Designing a minibinder against a YcfA family protein

The target is a YcfA family protein, possibly a single domain of it.

Target sequence: MVKSRRYRGNDIINSLTNKGFERKNSHHIKLILKIDGKKTPIRTKISHSDRTTEISDNIIKKIARQLSFVNSDNKIDWDSFGRFIECSMSYEEYVGYLKDRGVI

Starting binder: QEGSKVLVTLTFDLEELMEESKIYEEDDSILEELENYTSERAIIQALLFEASEAESEDELADEMREFFREVFPEDQYVIYRNGNTVTVRFLEEQ

Modelled complex:
């Protein structure tokens, strides 16, 4: 059984903003991927109350799916998601990952 | 010649999209039928995201127009609203 890693909201926000995501404050903190200065469909959100607390397993799953870390069997690619959040996957690798899946 | 021009048309009922966004927040199985259209899947997922943030159908229609304006070149789509529906037509480039 693959164990989900535990992340705080700020871990997600910091990782994404370092990898070309634009932060937009609204009811939630919205994070939208930009490539070459243009917004893409890839986006996720973090509640303001979750910034300093551990994000629940259900919300982490939703974030991973919104970032397109999904295999062809519709299961979450936890290893790639973990590498992305923990900064061992570069922006260029992530863009390649999305292209390989036909998302962009 | 591969990329033959195909006009892809998506039509959305605004009330249904807002209702579906609430279901999608708990279960993303509604996207499973779109496996063969990954770009369209990403678009639908983004629209469900925006629908979950909208407070009214009028707001959602405005957010949809802004989404397409921000994400796609203006000459690659047409978007219009007819009452309770929003229609998007894509022109694929060669």
């Amino acid at each position: 059984m693959v164990k989900s890693r535990r992340y705080r909201g700020n871990d997600i926000i910091n990782s994404l903003t370092n990898k070309g995501f634009e932060r937009k404050n609204s009811h939630h903190i919205k994070l939208i991927l930009k490539i070459d200065g243009k917004k893409t469909p890839i986006r996720t959100k973090i509640s303001h109350s979750d910034r300093t607390t551990e994000i629940s397993d259900n919300i982490i799953k939703k974030i991973a799916r919104q970032l397109s870390f999904v295999n062809s069997d519709n299961k979450i690619d936890w290893d790639s998601f973990g590498r992305f959040i923990e900064c061992s996957m570069s922006y260029e690798e992530y863009v390649g990952y999305l292209k390989d899946r036909g998302v962009i | 010649q591969e990329g033959s021009k195909v006009l892809v048309t998506l039509t959305f009922d605004l009330e249904e999209l807002m209702e579906e966004s609430k279901i999608y927040e708990e279960d993303d199985s509604i996207l499973e039928e779109l496996e063969n259209y990954t770009s369209e899947r990403a678009i639908i997922q983004a629209l469900l995201f925006e629908a979950s943030e909208a407070e009214s159908e009028d707001e959602l229609a405005d957010e949809m127009r802004e989404f397409f304006r921000e994400v796609f070149p203006e000459d690659q789509y047409v978007i219009y609203r007819n009452g309770n529906t929003v229609t998007v037509r894509f022109l694929e480039e060669q």

Nothing here is measured: the structures and all changes in binding are a model's predictions.

1. We begin with Glu2→Asn/Thr38→Pro/Phe72→Tyr in the binder. Thr38, on helix 3, only grazes the target's Arg101, Gly102 and Val103, while Glu2 and Phe72 lie in loops with no lasting contact. Computed binding goes up, and this variant becomes the current lead. Pro38 settles against the target's Gly102 and Val103, Tyr72 brushes its Lys38 and Pro41, and Asn2 stays free. Proline's nonpolar ring plausibly suits that patch, though the substitutions share the credit.

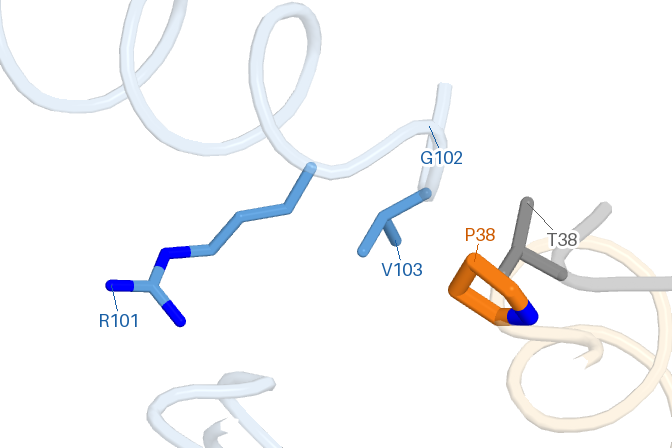
Thr38→Pro beside the target's Arg101, Gly102 and Val103, with the old side chain gray, the new one orange and target residues blue. The close-ups each come from a single predicted structure, whose polar contacts are dashed; the text counts only contacts that most of the models share.

2. Next is Arg41→His/Tyr72→Asp. Arg41, on helix 3, rests against the target's Val70 and hydrogen-bonds to its Asn74; Tyr72 has the light contacts we just saw. The variant ranks lower, so the lead stays. Neither new residue engages the target, and binder Glu70 loses a backbone hydrogen bond to target Lys38. Shorter side chains may simply fall out of reach.

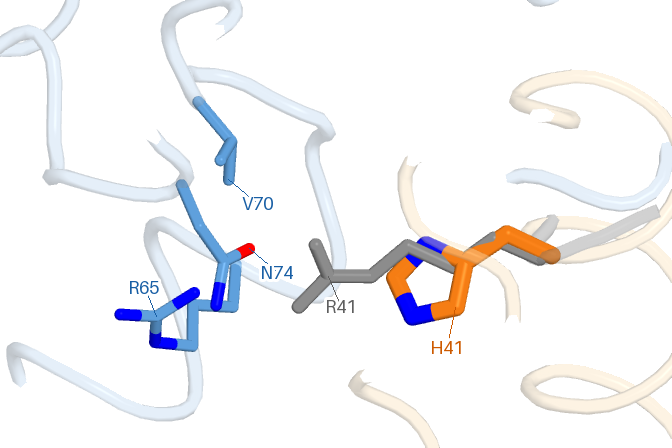
Arg41→His with the target's Arg65, Val70 and Asn74.

3. Now take Glu35→Asp/Ala42→Asp. Loop residue Glu35 skims the target's Ser72, Asp73 and Asn74, and Ala42, on helix 3, sits lightly by its Pro41 and Val103. Predicted binding is much weaker. Asp35 loses touch, and Asp42 brings a charge to a nonpolar patch, probably at a cost in shedding water. Nearby, the binder's Pro38 and Ser39 lose their hold on the target's Gly102–Val103 loop.

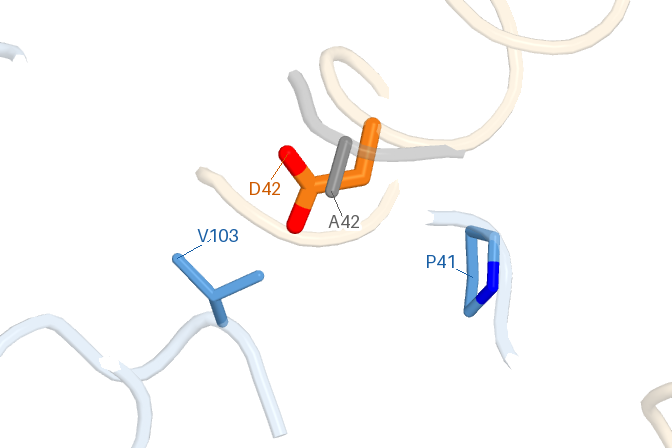
Ala42→Asp beside the target's Pro41 and Val103.

4. Ala42→Ile/Glu70→Gly changes that same alanine along with a glutamate on helix 4. Glu70 lies against target Lys39, forms a salt bridge with it, and makes the backbone hydrogen bond to Lys38. This variant scores below the current lead. Ile42 does nestle against the target's Pro41, Ile42 and Val103, but binder Ser39 loses its bond to Gly102, and Gly70 hardly reaches the lysines. Crowding at 42 or the missing salt bridge could outweigh the added packing.

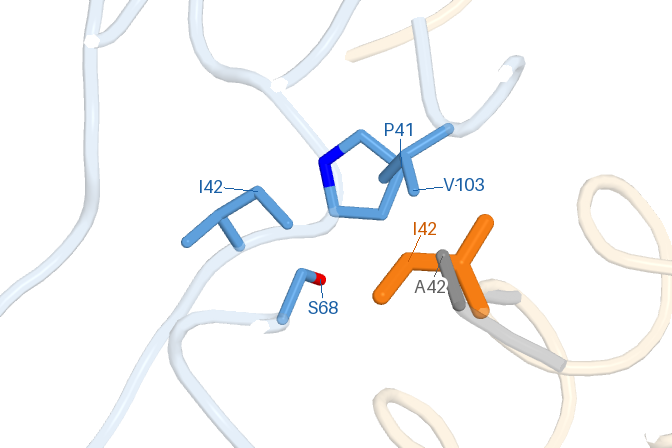
Ala42→Ile among the target's Pro41, Ile42, Ser68 and Val103.

5. Consider Glu25→Ile/Arg41→Gln. Glu25, on helix 1, forms a salt bridge with target Lys45, and Arg41 reaches the target's Val70 and Asn74. Computed binding goes down sharply. Both replacements lose contact, and backbone hydrogen bonds to the target's Lys62 and Lys38 disappear too. Isoleucine cannot pair with a lysine's charge, which is a likely part of the cost.

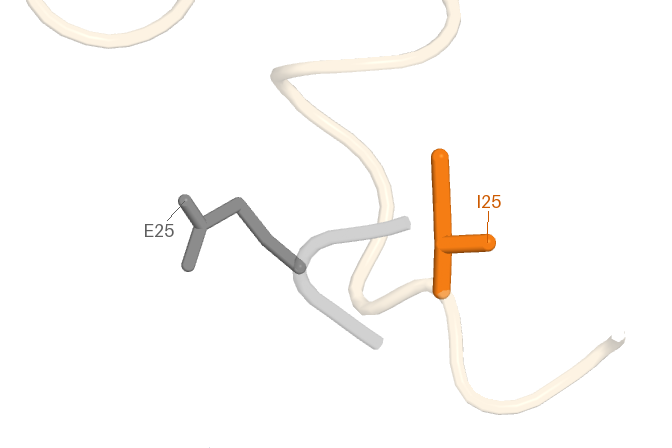
Glu25→Ile, with the old binder laid onto the new pose and no target residue near enough to draw.

6. We turn to Glu35→Lys/Phe49→Ile. Glu35 has only its glancing contacts around target Asn74, while Phe49, on helix 3, spreads across the target's strand residues Lys30, Arg43, Thr44 and Lys45. The variant is predicted to bind more tightly and takes over as the current lead. Lys35 lies against Asn74, and Ile49 fits between Arg43 and Gln66 of the target. The binder's Tyr24 and Gln45 gain hydrogen bonds to Gln66, and its Ala46 meets Arg43. Perhaps the smaller side chain lets helix 3 seat better, although Lys35 may also contribute.

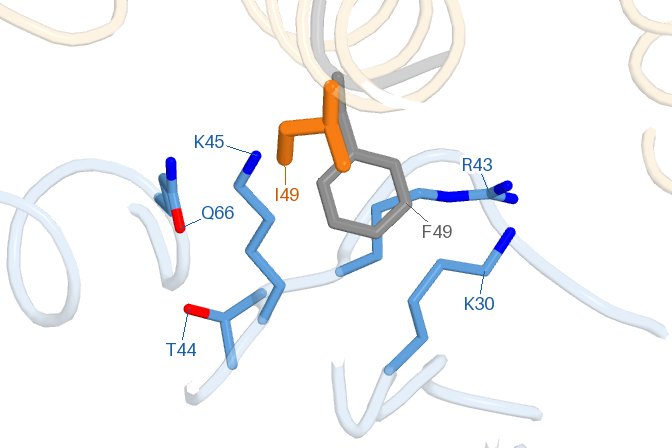
Phe49→Ile with the target's Lys30, Arg43, Thr44, Lys45 and Gln66.

7. Glu25→Lys/Glu50→Leu/Glu55→His replaces three acidic residues. Glu25 pairs with target Lys45, Glu50 on helix 3 bridges to the target's Lys30 and Arg43, and loop residue Glu55 grazes its His27. Predicted binding is weaker. None of the replacements holds a contact, so those salt bridges are gone. Removing negative charge opposite such a basic surface is the likely reason.

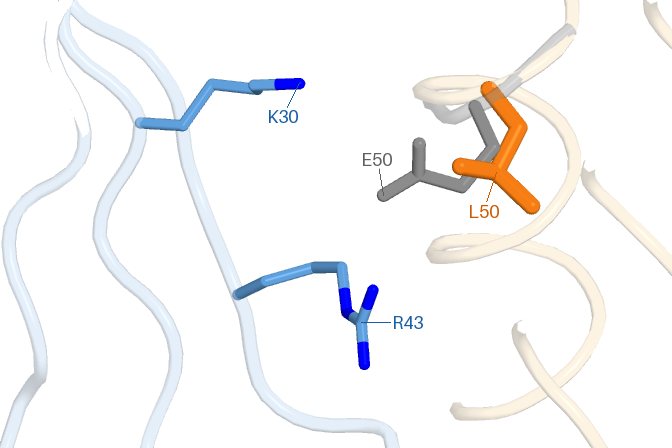
Glu50→Leu with the target's Lys30 and Arg43.

8. With Ser39→Asp/Glu50→Asp, both sites are on helix 3. Ser39 makes a backbone-to-backbone hydrogen bond with target Gly102, and Glu50 has its salt bridges. The variant ranks below the current lead. Asp50 still pairs with the target's Lys30 and Arg43, but Asp39 loses the hydrogen bond and neighbouring Pro38 slips off target Val103. That points toward position 39, without clearing the shorter acid at 50.

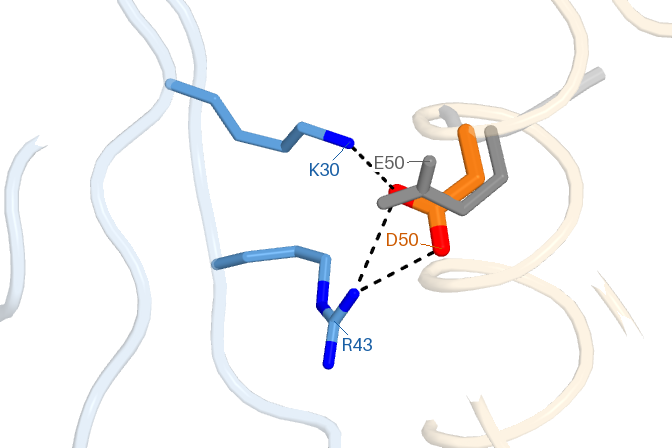
Glu50→Asp with the target's Lys30 and Arg43.

9. Next comes Glu32→Asp/Glu70→Pro. Glu32, on helix 2, just brushes target Asn74, while Glu70 holds the target's Lys38 and Lys39. Computed binding goes down. Asp32 gains a hydrogen bond to Asn74, but Pro70 merely leans on Lys38, and binder Val71 lets go of Lys39. Proline offers no charge and may also distort helix 4.

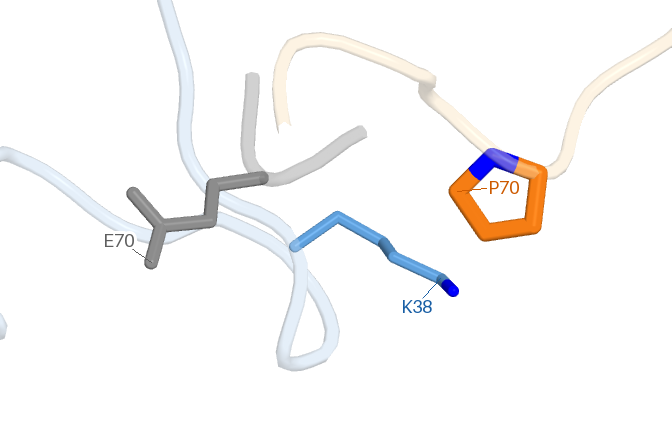
Glu70→Pro by the target's Lys38, with the old binder laid onto the new pose.

10. Glu32→Asp/Arg41→Leu again alters the residue that brushes target Asn74. In the current lead, Arg41 has lost its earlier partners and sits near the like-charged target Arg65. Predicted binding is essentially unchanged, and the lead stays. Asp32 bonds to Asn74 again, Leu41 touches nothing consistently, and binder Gln45 loses its grip on the target's Arg65 and Gln66. Gains and losses may cancel; arginine at 41 seems dispensable here.

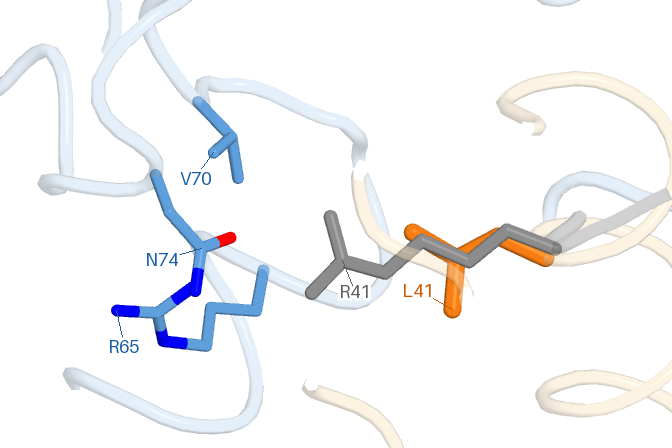
Arg41→Leu with the target's Arg65, Val70 and Asn74.

11. Now we try Glu53→Leu/Glu70→Arg/Val71→Met. Glu53, on helix 3, hydrogen-bonds to the target's Ser26 and His28 and pairs with its Lys45. On helix 4, Glu70 holds target Lys38 and Lys39, and Val71 covers Lys39, Thr40 and Pro41. The variant scores far below the current lead. The model cannot place it reliably, so we have no contacts to read. Stripping an acid from Lys45 while aiming arginine at lysines is a plausible cause.

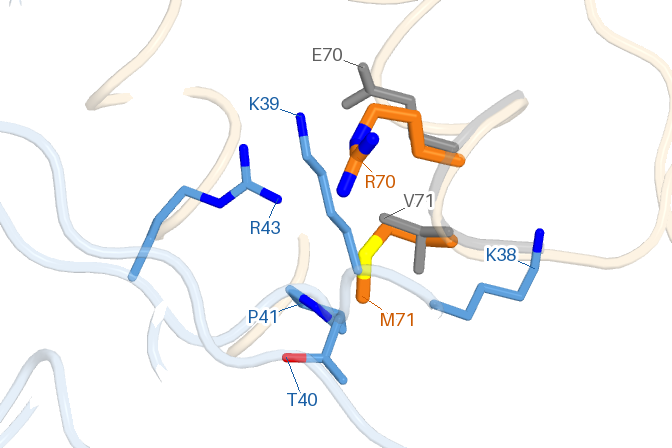
Glu70→Arg/Val71→Met laid onto the earlier design's pose, with the target's Lys38, Lys39, Thr40, Pro41 and Arg43.

12. In Pro38→Lys/Glu50→Ala/Glu70→Ala, the proline rests on the target's Gly102 and Val103, and the glutamates pair with its Lys30, Arg43 and Lys39. This one is predicted to bind much more weakly. The binder's Lys38 keeps only Val103, and neither alanine can form a salt bridge. Binder Glu53 shifts to target Lys30, abandoning His28 and Lys45. The lost charge pairs probably account for much of the drop.

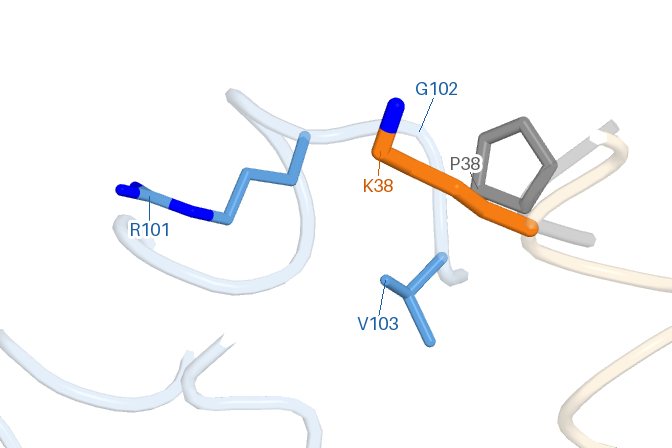
Pro38→Lys beside the target's Arg101, Gly102 and Val103.

13. Arg41→Lys/Ile49→Phe restores the original residue at 49. Arg41 is near target Arg65, and Ile49 sits against the target's Arg43 and Gln66. The variant ranks lower. Lys41 bonds to target Asn74 but remains close to Arg65. Phe49 regains its broad contact with the strands, while the binder's Tyr24 loses Gln66 and its Ala46 loses Arg43. This mirrors variant 6 and supports isoleucine at 49, though again a second substitution is involved.

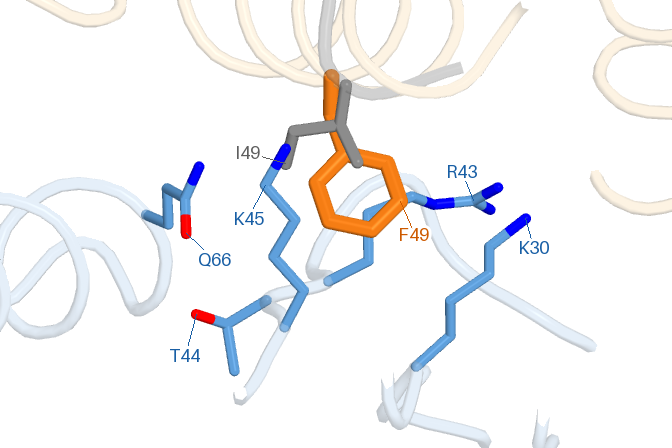
Ile49→Phe with the target's Lys30, Arg43, Thr44, Lys45 and Gln66.

14. Pro38→Phe/Ala46→Glu/Phe67→Met alters nonpolar contacts. Pro38 meets the target's Gly102 and Val103, while Ala46 on helix 3 and Phe67 on helix 4 both press against its Pro41 and Arg43. Computed binding goes down steeply. No trustworthy binding arrangement emerges, so the explanation is conjecture: glutamate may not fit the space alanine occupies, even with an arginine nearby, and the other substitutions could disturb the packing further.

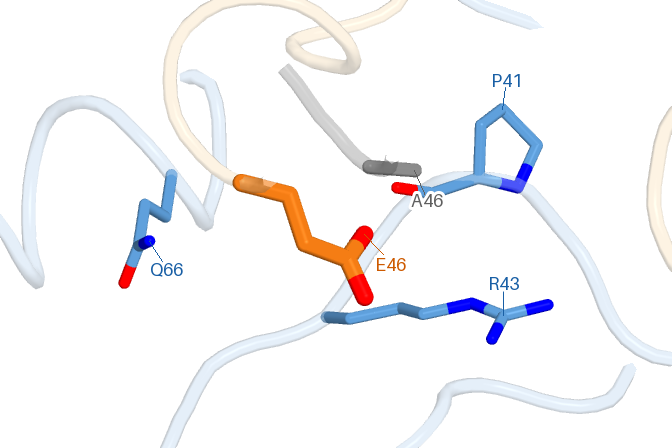
Ala46→Glu with the target's Pro41, Arg43 and Gln66.

15. Take Glu32→His/Glu50→Arg. Glu32 skims target Asn74, and Glu50 bridges to the target's Lys30 and Arg43. Predicted binding is far weaker. His32 lies against Asn74 and hydrogen-bonds to it, but Arg50 puts a positive charge beside Arg43, and binder Glu53 loses its bond to target His28. Turning attraction into repulsion likely overwhelms any gain at 32.

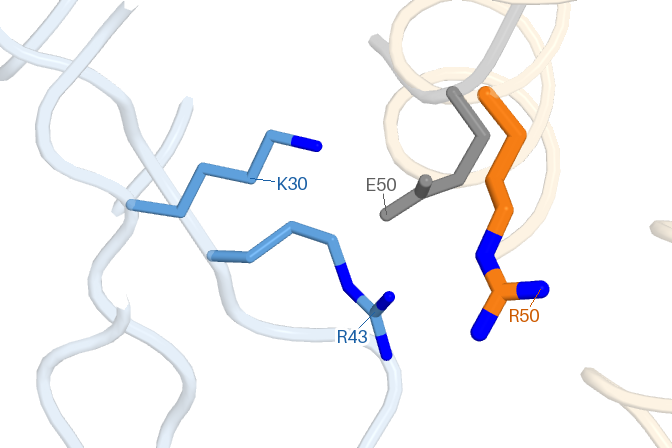
Glu50→Arg with the target's Lys30 and Arg43.

16. Here we have Glu40→Thr/Gln45→Asn/Asn82→Asp. Glu40 on helix 3 and Asn82 on strand 2 do not engage the target. Gln45, also on helix 3, lies against target Gln66 and hydrogen-bonds to the backbone there and at Arg65. The variant scores about level with the current lead, which we keep. Thr40 and Asp82 remain free, while Asn45 bonds to the target's Gln66 and the backbone of its Arg43. The shorter amide appears to find comparable partners.

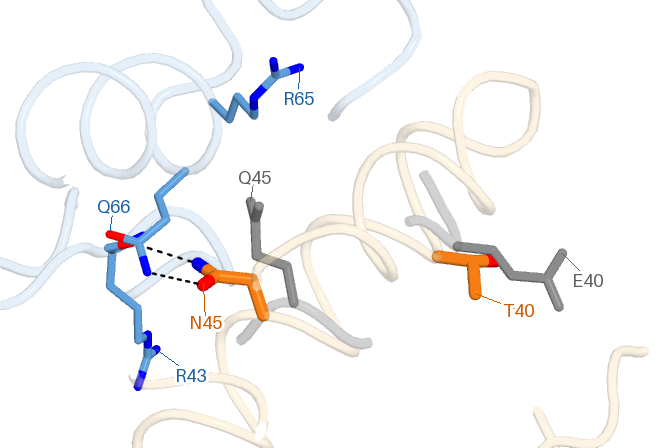
Glu40→Thr/Gln45→Asn with the target's Arg43, Arg65 and Gln66.

The best design is therefore variant 6, carrying Glu2→Asn/Glu35→Lys/Thr38→Pro/Phe49→Ile/Phe72→Tyr. Its predicted binding is much stronger than the starting binder's, and its interface is modelled with confidence.

Final binder: QNGSKVLVTLTFDLEELMEESKIYEEDDSILEELKNYPSERAIIQALLIEASEAESEDELADEMREFFREVYPEDQYVIYRNGNTVTVRFLEEQ

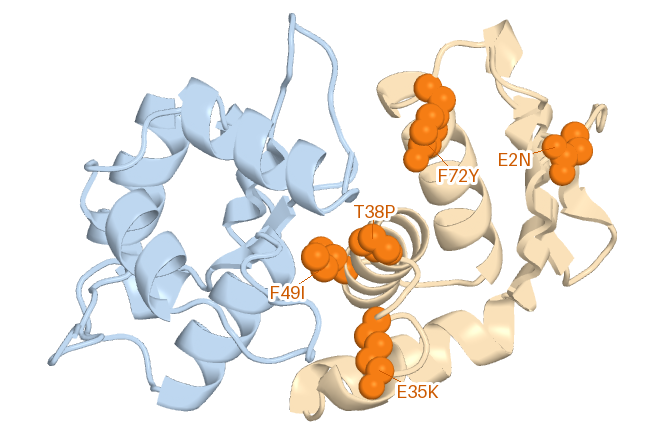
The final complex, with the target pale blue, the binder pale orange and side chains that differ from the start as orange spheres.

So what does this target want? Substitutions always came in groups, so single positions remain inferences, but the predictions favor acids facing its basic residues. On the binder, that means Glu25 and Glu53 at target Lys45, Glu50 at Lys30 and Arg43, and Glu70 at Lys39, with Asp28 pairing with Lys62.

Among those charges, they favor a close nonpolar fit: binder Pro38 at the target's Gly102 and Val103, Ile49 between Arg43 and Gln66, and Ala46, Phe67 and Val71 around Pro41, with a small alanine at 42. Hydrogen bonds complete the interface, from binder Ser39 to target Gly102, from Ser52 to Lys45, and from Tyr24 and an amide at 45 to Gln66.

The predictions argue against neutralizing or reversing the interface acids, adding charge at binder positions 39, 42 or 46, and putting glycine or proline at 70. They also warn against choosing a side chain just because it touches more of the target: variants with Ile42 or a restored Phe49 make broader contact there and still rank lower.